# Swapping residues in a minibinder for a DUF306 protein

The target is a DUF306 domain-containing protein from Arenimonas sp. SCN 70-307.

Target sequence: MEPEAAESADGNAGAGAADAPAWQGVTWQIIEAGGAAVPEGSPASIEFNIEGQVTGNSGCNRFTGGYVAEGDGLTFQPIAGTRMMCPPEAMAVETAVFAVLQGQARVSVDADGRLVVEGAGGTLVAVPAN

Starting binder sequence: NDFDLEVEIYYKDGKLNVYLSSEEFPEEFFFQGELISAKTLKKLFKTLFKMNGYSDEEIEKFLDKLIEEYDKFLAEQ

Computed backbone of the complex, before any changes:
Amino acid sequence: MEPEAAESADGNAGAGAADAPAWQGVTWQIIEAGGAAVPEGSPASIEFNIEGQVTGNSGCNRFTGGYVAEGDGLTFQPIAGTRMMCPPEAMAVETAVFAVLQGQARVSVDADGRLVVEGAGGTLVAVPAN
Amino acid sequence: NDFDLEVEIYYKDGKLNVYLSSEEFPEEFFFQGELISAKTLKKLFKTLFKMNGYSDEEIEKFLDKLIEEYDKFLAEQ
Repeated sequence: MEPEAAESADGNAGAGAADAPAWQGVTWQIIEAGGAAVPEGSPASIEFNIEGQVTGNSGCNRFTGGYVAEGDGLTFQPIAGTRMMCPPEAMAVETAVFAVLQGQARVSVDADGRLVVEGAGGTLVAVPAN
Repeated sequence: NDFDLEVEIYYKDGKLNVYLSSEEFPEEFFFQGELISAKTLKKLFKTLFKMNGYSDEEIEKFLDKLIEEYDKFLAEQ
């Protein structure tokens, strides 16, 4: 368990302000998953921490899992979570979110400051949470 | 009070399944995926329990039970 081997400890002098990807360490409010808008008021959210964990809310259930990043490539590892049943609308959001968070994906922050995660199972778009 | 954590571990359709439940709390916790080390499973559930607001003391009790059952499962394979 060595995700904390990352350089979180010392503000690496050679890397300065550009050390971490713009998407890491930010709590993101998911606004679109699988091409469909996520309803206002949904708890759907995602965060990528420097220890290699992706965490959040699927729109219904809380989740956590591992990820590995190389450049703009992400590889998602299996996810653990809670198992609640929610209304069908929220379950549809959950299904779409989890479809993106499997296997390999590409991640970027676009010109409008939005997180974009493009996986084989679909695309997730998010904005910084307040 | 003591939390009696129920742990169910099995293979189904080529995937490891881990369910955690208790009469003491409303959530069920779940993992499904490839076989992983006890260390990795512990980290996943530790994070999940913290996200759900359990105290460090409660979490250590849950994790001790989880890993005890996982080690038994692995030994029986």

Every structure and every verdict on binding here is computed, and none has been measured in the laboratory.

1. With tyrosine in place of Phe30 and asparagine in place of Thr47 in the binder, the modelled complex seems more loosely bound than the baseline, our best design so far. On the binder's third strand, position 30 keeps its backbone hydrogen bond to target Gly81 and its contact with Arg83. On the first helix, Asn47 loses threonine's hydrogen bond to target Gln53 and only grazes Thr64, making it the likelier culprit.

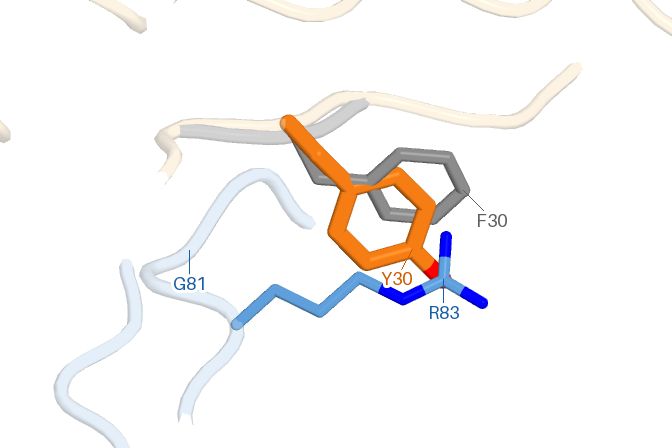
Tyrosine in place of Phe30 near target Gly81 and Arg83, with the old side chain gray, the new one orange and target residues blue. Only one of the repeated predictions is pictured each time, with dashes for its possible hydrogen bonds; the text goes by what most predictions agree on, which may be fewer bonds.

2. Introducing aspartate in place of Glu27 and isoleucine in place of Leu48 lowers the binder's predicted affinity. The shorter Asp27, on the third strand, hardly reaches target Thr82. In the helix, Ile48 keeps target Gly81 but trades Thr64 and Ala80 for Arg62 and Phe63, while binder Asn52 loses its hydrogen bond to Arg62. Either swap could be responsible.

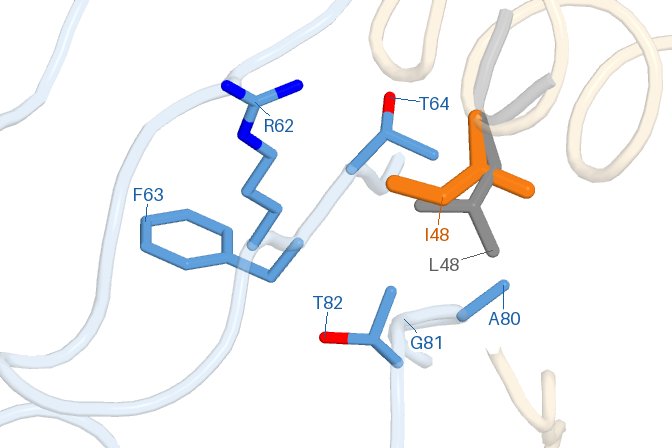
Isoleucine in place of Leu48, with target Arg62, Phe63, Thr64, Ala80 and Gly81.

3. Tyrosine in place of Phe31 and tryptophan in place of Gln32 leave the binder's predicted hold looser. Tyr31 rests against target Pro78 and Ala80 just as phenylalanine does, and Trp32, like glutamine, only brushes the target. These contacts do not explain the decline.

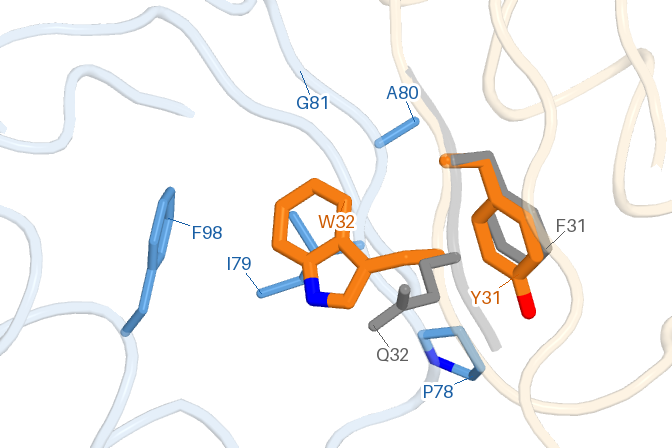
Tyrosine in place of Phe31 and tryptophan in place of Gln32, near target Pro78, Ile79 and Ala80.

4. By the model's reckoning, the variant with histidine in place of Phe31 and leucine in place of Phe45 is a much weaker binder. It has no reliable placement, so its contacts cannot be read. Histidine may be too polar for target Pro78 and Ala80. Binder Phe45 has no steady target contact to lose, though it might support the fold.

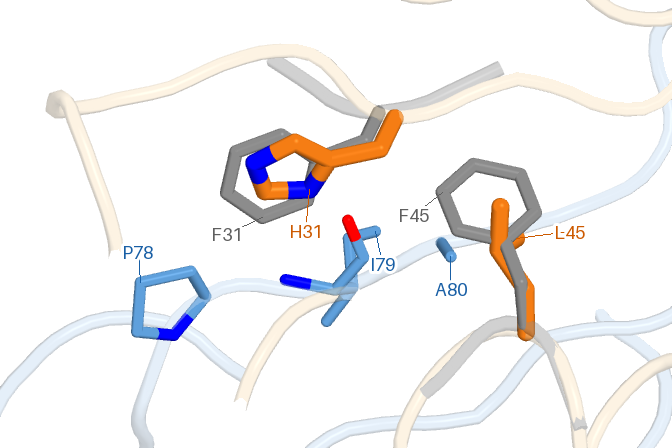
Histidine in place of Phe31 and leucine in place of Phe45, with target Pro78, Ile79 and Ala80.

5. With methionine in place of Lys43 and aspartate in place of Asn52, the predicted complex seems about as tightly bound. Asp52 turns a hydrogen bond with target Arg62 into a salt bridge, and binder Glu27 gains one too. However, Met43 nearly lets go of target Gln53, and binder Met51 loses target Phe63. Gains and losses may cancel, and the baseline stays.

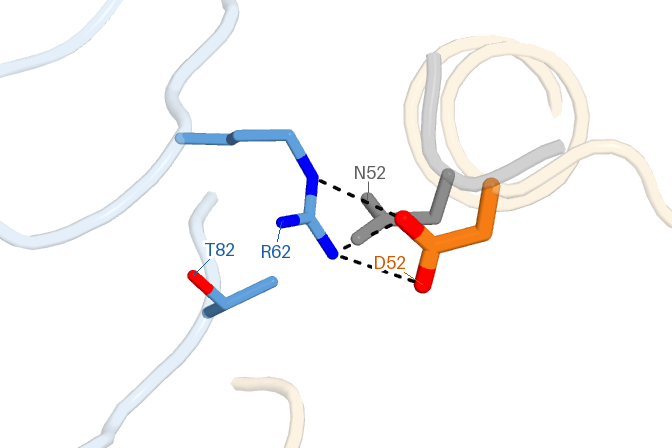
Aspartate in place of Asn52, with target Arg62 and Thr82.

6. Introducing tryptophan in place of Phe31, alanine in place of Lys43 and phenylalanine in place of Leu48 sharply lowers predicted affinity. No dependable complex emerges. The baseline's residues at 31 and 48 both meet target Ala80, so enlarging them together could crowd that surface, while alanine gives up lysine's reach toward target Gln53.

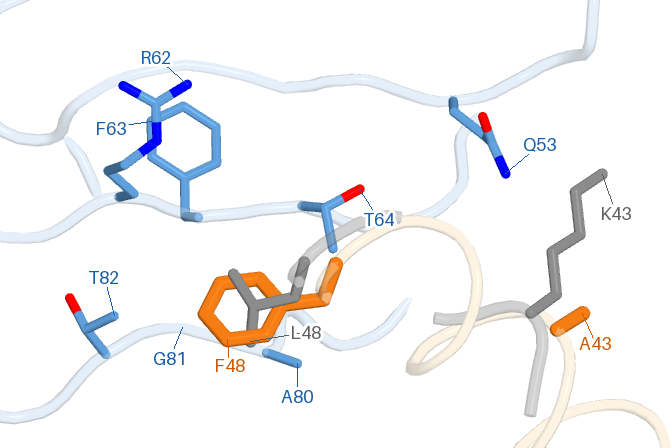
Phenylalanine in place of Leu48 and alanine in place of Lys43, with target Gln53, Thr64, Ala80 and Gly81.

7. Histidine in place of Lys43 and glutamate in place of Leu48 leave the computed hold far looser, with the binder's position uncertain. Leu48 normally covers target Thr64, Ala80 and Gly81. None of these can neutralize a carboxylate, so burying glutamate there is plausibly costly, although histidine may contribute.

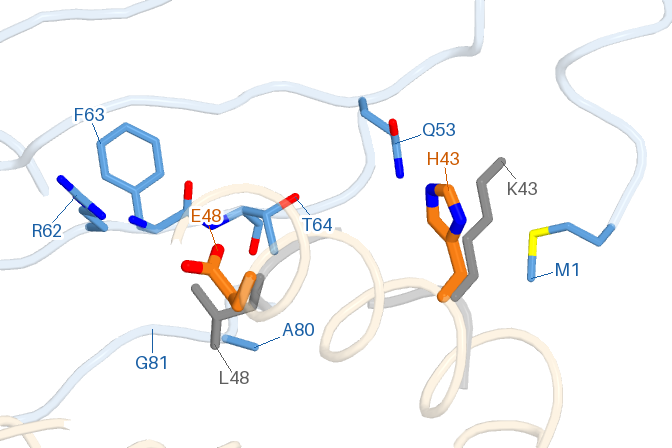
Glutamate in place of Leu48 and histidine in place of Lys43, laid onto the baseline's pose near target Gln53, Thr64 and Ala80.

8. The model rates the variant with aspartate in place of Glu27 and histidine in place of Phe31 a far weaker binder. Asp27 loses target Thr82. His31 keeps target Ala80 and hydrogen-bonds to the Ile79 backbone, but both it and binder Glu34 lose target Pro78. A new hydrogen bond does not guarantee a better interface.

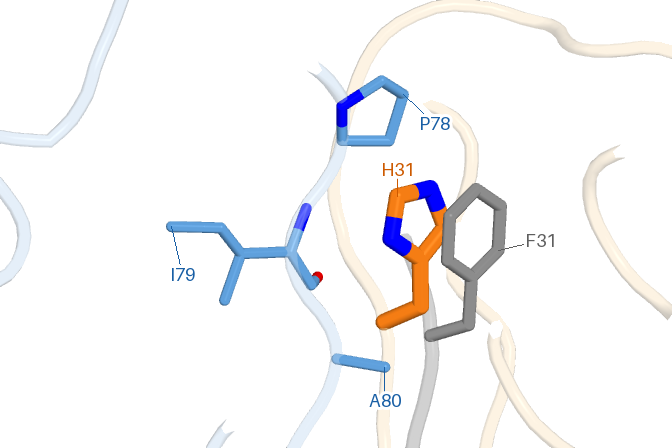
Histidine in place of Phe31, with target Pro78, Ile79 and Ala80.

9. With glutamine in place of Phe30 and valine in place of Phe45, the modelled complex seems much more loosely bound. The model cannot settle on an arrangement. Glutamine may support the strand beside target Gly81 less well, or shrinking binder Phe45 may disturb the fold.

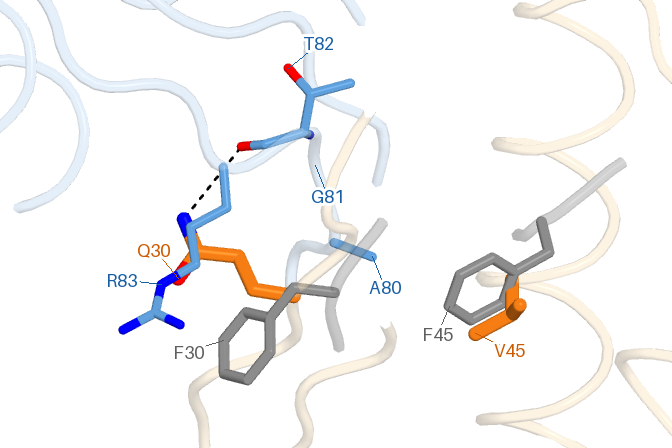
Glutamine in place of Phe30 and valine in place of Phe45, with target Ala80, Gly81 and Arg83.

10. Introducing leucine in place of Glu34, asparagine in place of Leu44 and arginine in place of Leu48 greatly lowers expected affinity. No trustworthy pose results. In the baseline, the binder's loop residue Glu34 touches target Pro78, and both leucines lie over the region around target Thr64. Making that helix face polar and charged probably hurts.

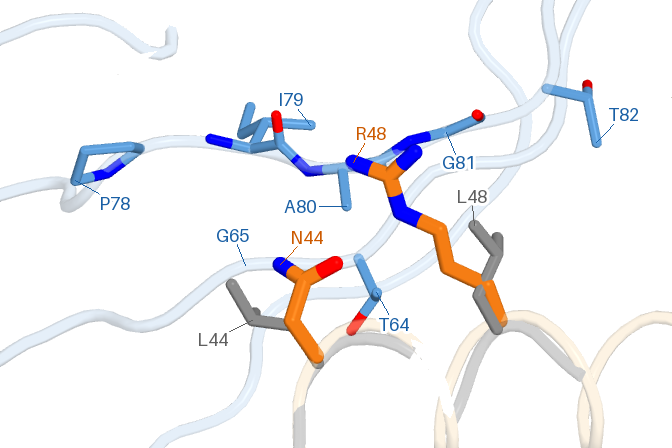
Arginine in place of Leu48 and asparagine in place of Leu44, laid onto the baseline's pose near target Thr64, Gly65 and Ala80.

11. Threonine in place of Phe30, methionine in place of Lys39 and serine in place of Leu44 leave the predicted hold about as it was, so the baseline stays. Thr30 preserves the contacts with target Gly81 and Arg83, suggesting that no ring is needed. Position 39 remains off the interface. Ser44 only skims target Thr64 and Gly65, perhaps offset by binder Phe45 reaching target Ala80 and a new backbone hydrogen bond between binder Lys43 and target Gln53.

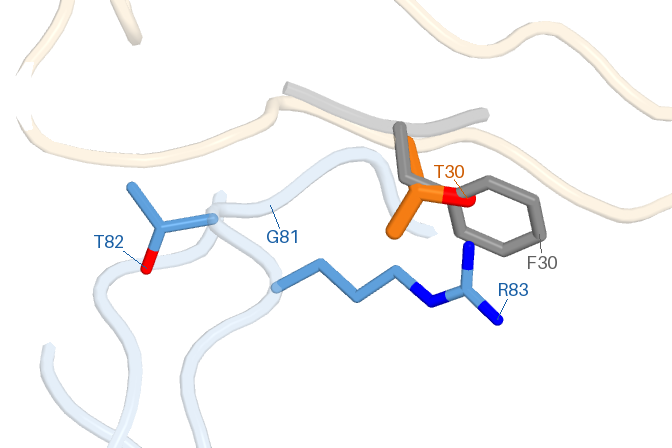
Threonine in place of Phe30, with target Gly81, Thr82 and Arg83.

12. By the model's reckoning, the variant with valine in place of Phe30 and arginine in place of Gln32 is a stronger binder, and it becomes the baseline. Val30 keeps the contacts with target Gly81 and Arg83, while Arg32 only brushes target Pro78 and Ile79. The gains lie nearby, where binder Phe31 reaches target Ile79 and binder Phe45 reaches target Ala80. Valine, like threonine, branches at its beta carbon and favors strands, which may help, though neither swap is tested alone.

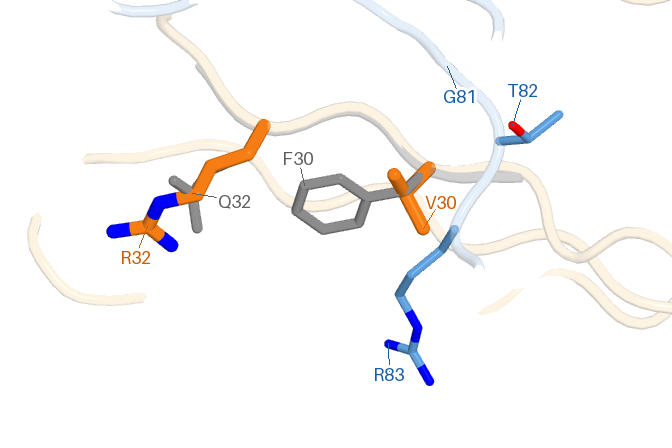
Valine in place of Phe30 and arginine in place of Gln32, with target Gly81, Thr82 and Arg83.

13. With leucine in place of Phe29, arginine in place of Val30 and methionine in place of Leu48, the predicted complex seems far more loosely bound. Its geometry is unreliable. Binder Phe29 normally leans on target Thr82, and Leu48 now sits against target Arg62, Phe63, Ala80 and Gly81. Both fits could suffer, and Arg30 would bring positive charge close to target Arg83.

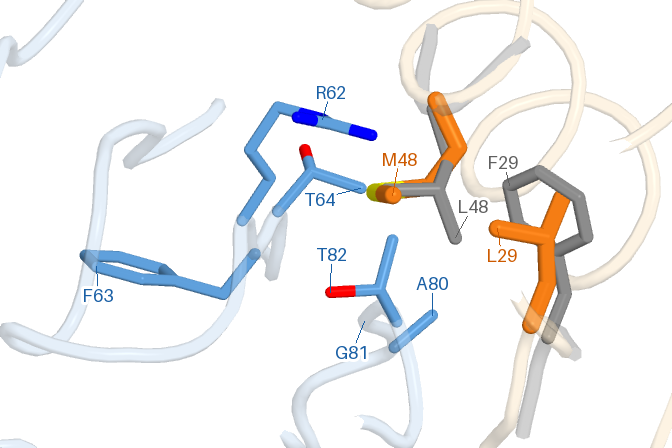
Methionine in place of Leu48 and leucine in place of Phe29, with target Arg62, Ala80, Gly81 and Thr82.

14. Introducing alanine in place of Phe29 and phenylalanine in place of Leu44 steeply lowers computed affinity, leaving no convincing pose. Alanine removes the ring that meets target Thr82, while phenylalanine adds bulk over target Thr64 and Gly65. A gap at one site or crowding at the other could explain this.

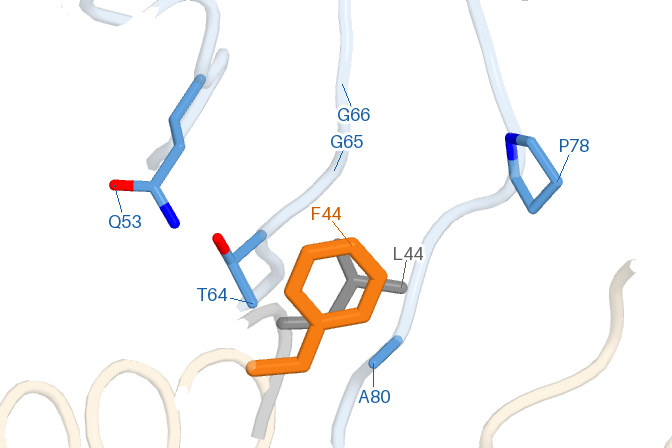
Phenylalanine in place of Leu44, with target Gln53, Thr64, Gly65 and Ala80.

15. Aspartate in place of Glu27 and alanine in place of Leu48 leave the expected hold much looser, and the binder cannot be placed with confidence. Alanine probably leaves a hollow over target Ala80 and Gly81. Asp27 has already appeared in two variants predicted to be weaker, however, so it may share the blame.

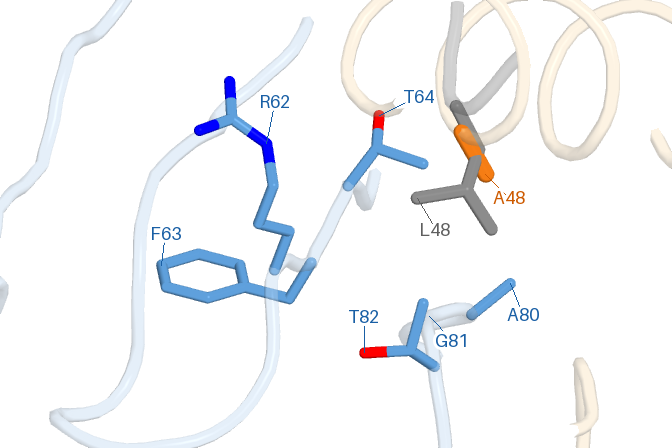
Alanine in place of Leu48, with target Arg62, Phe63, Ala80 and Gly81.

16. The model judges the variant with valine in place of Phe31 and glutamate in place of Asn52 a stronger binder, and both swaps carry forward. Val31 keeps only target Ala80, but neighboring Arg32 gains a backbone hydrogen bond to target Ile79 and a salt bridge to target Glu94. The smaller side chain may let the strands close up. Glu52 forms a salt bridge with target Arg62 and reaches Thr82. Binder Asn17 gains a hydrogen bond to target Arg83, while binder Tyr19, Lys43 and Phe45 lose contacts.

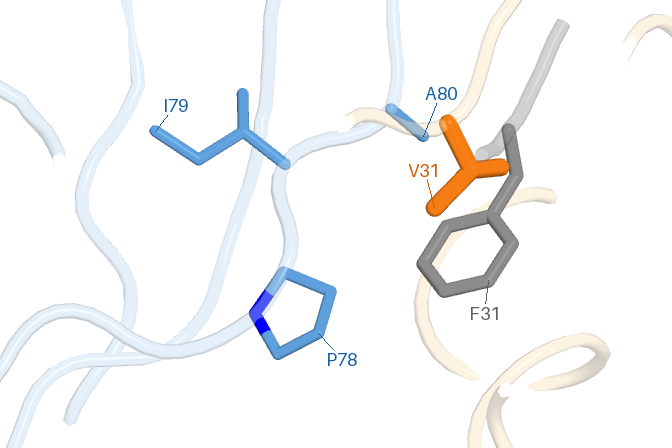
Valine in place of Phe31, with target Pro78, Ile79 and Ala80.

17. With phenylalanine in place of Asn17, proline in place of Glu34 and arginine in place of Lys42, the modelled complex seems about as tightly bound, and the baseline stays. On the binder's second strand, Phe17 exchanges a hydrogen bond with target Arg83 for packing against it, possibly an even trade. Position 34 still only grazes target Pro78, and position 42 makes no steady contact.

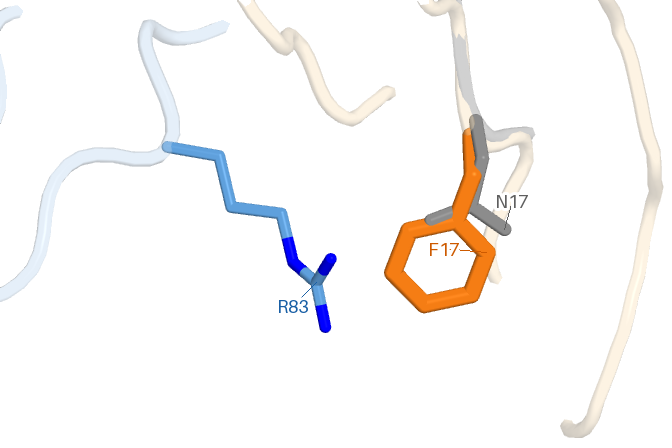
Phenylalanine in place of Asn17, beside target Arg83.

18. Introducing phenylalanine in place of Asn17, tyrosine in place of Pro26 and alanine in place of Glu28 raises predicted affinity, giving a new baseline. Phe17 again lies against target Arg83, a reasonable partner for an aromatic ring. Ala28 keeps the backbone hydrogen bond to that arginine, and position 26 has no steady target contact. Since round 17 also has Phe17, the other swaps probably matter, perhaps by steadying the strand, but the contacts do not show how.

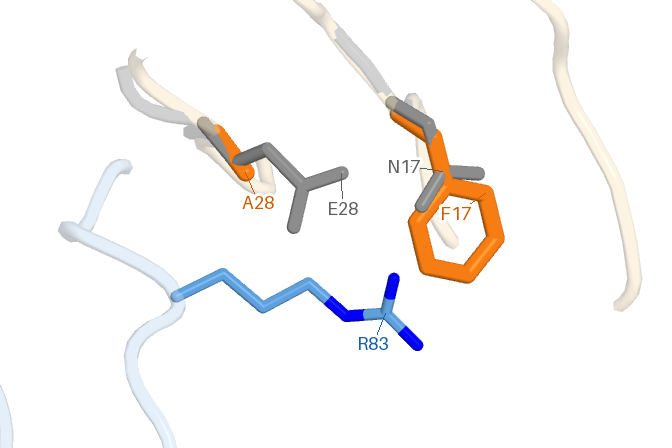
Alanine in place of Glu28 and phenylalanine in place of Asn17, beside target Arg83.

19. Glutamine in place of Phe17 and methionine in place of Val30 leave the predicted hold far looser. Gln17 loses touch with target Arg83, while Met30 retains valine's contacts with target Gly81 and Arg83. The missing ring, the loss of a strand-favoring residue, or both may account for the drop.

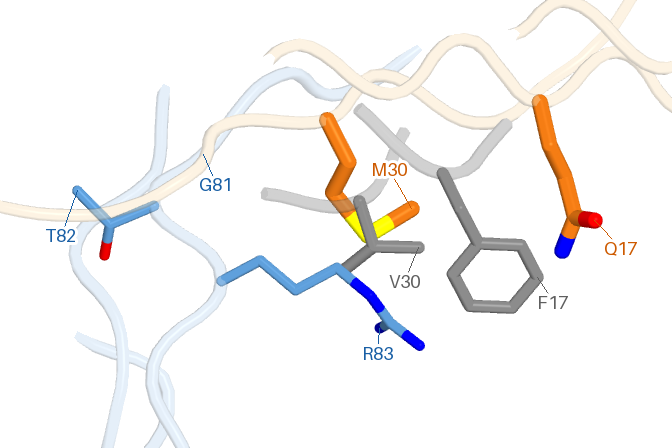
Methionine in place of Val30 and glutamine in place of Phe17, with target Gly81, Thr82 and Arg83.

The best design overall comes from round 18 and is predicted to bind far better than the start, with a confidently modelled interface. It carries the swaps to Phe17, Tyr26, Ala28, Val30, Val31, Arg32 and Glu52.

Final binder sequence: NDFDLEVEIYYKDGKLFVYLSSEEFYEAFVVRGELISAKTLKKLFKTLFKMEGYSDEEIEKFLDKLIEEYDKFLAEQ

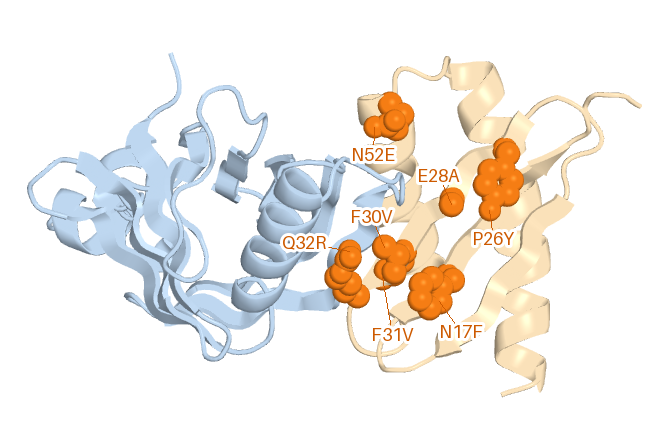
The whole final complex, with the target pale blue, the binder pale orange and side chains that differ from the start as orange spheres.

What does this target want? Since swaps always come in groups, the preferences at single positions are inferences. The predictions favor a binder strand whose residues 28, 30 and 32 make backbone hydrogen bonds to target Arg83, Gly81 and Ile79. Alanine suffices at 28, compact valines suit 30 and 31, and phenylalanine at 29 covers target Thr82.

Around that strand, they favor complementary partners for the target's charged residues. Binder Arg32 pairs with target Glu94 and rests against Phe98, binder Glu52 pairs with target Arg62, and binder Phe17 and Tyr19 meet target Arg83. On the helix, they favor keeping Leu48 over target Thr64, Ala80 and Gly81, flanked by binder Leu44, Thr47 and Met51, although serine is tolerated at 44 in one combination.

The predictions argue against replacing binder Leu48, Phe29 or Phe45, shortening Glu27, putting long unbranched side chains at 30, or putting polar or larger rings at 31. Every variant with one of those changes is predicted to bind more weakly than its baseline.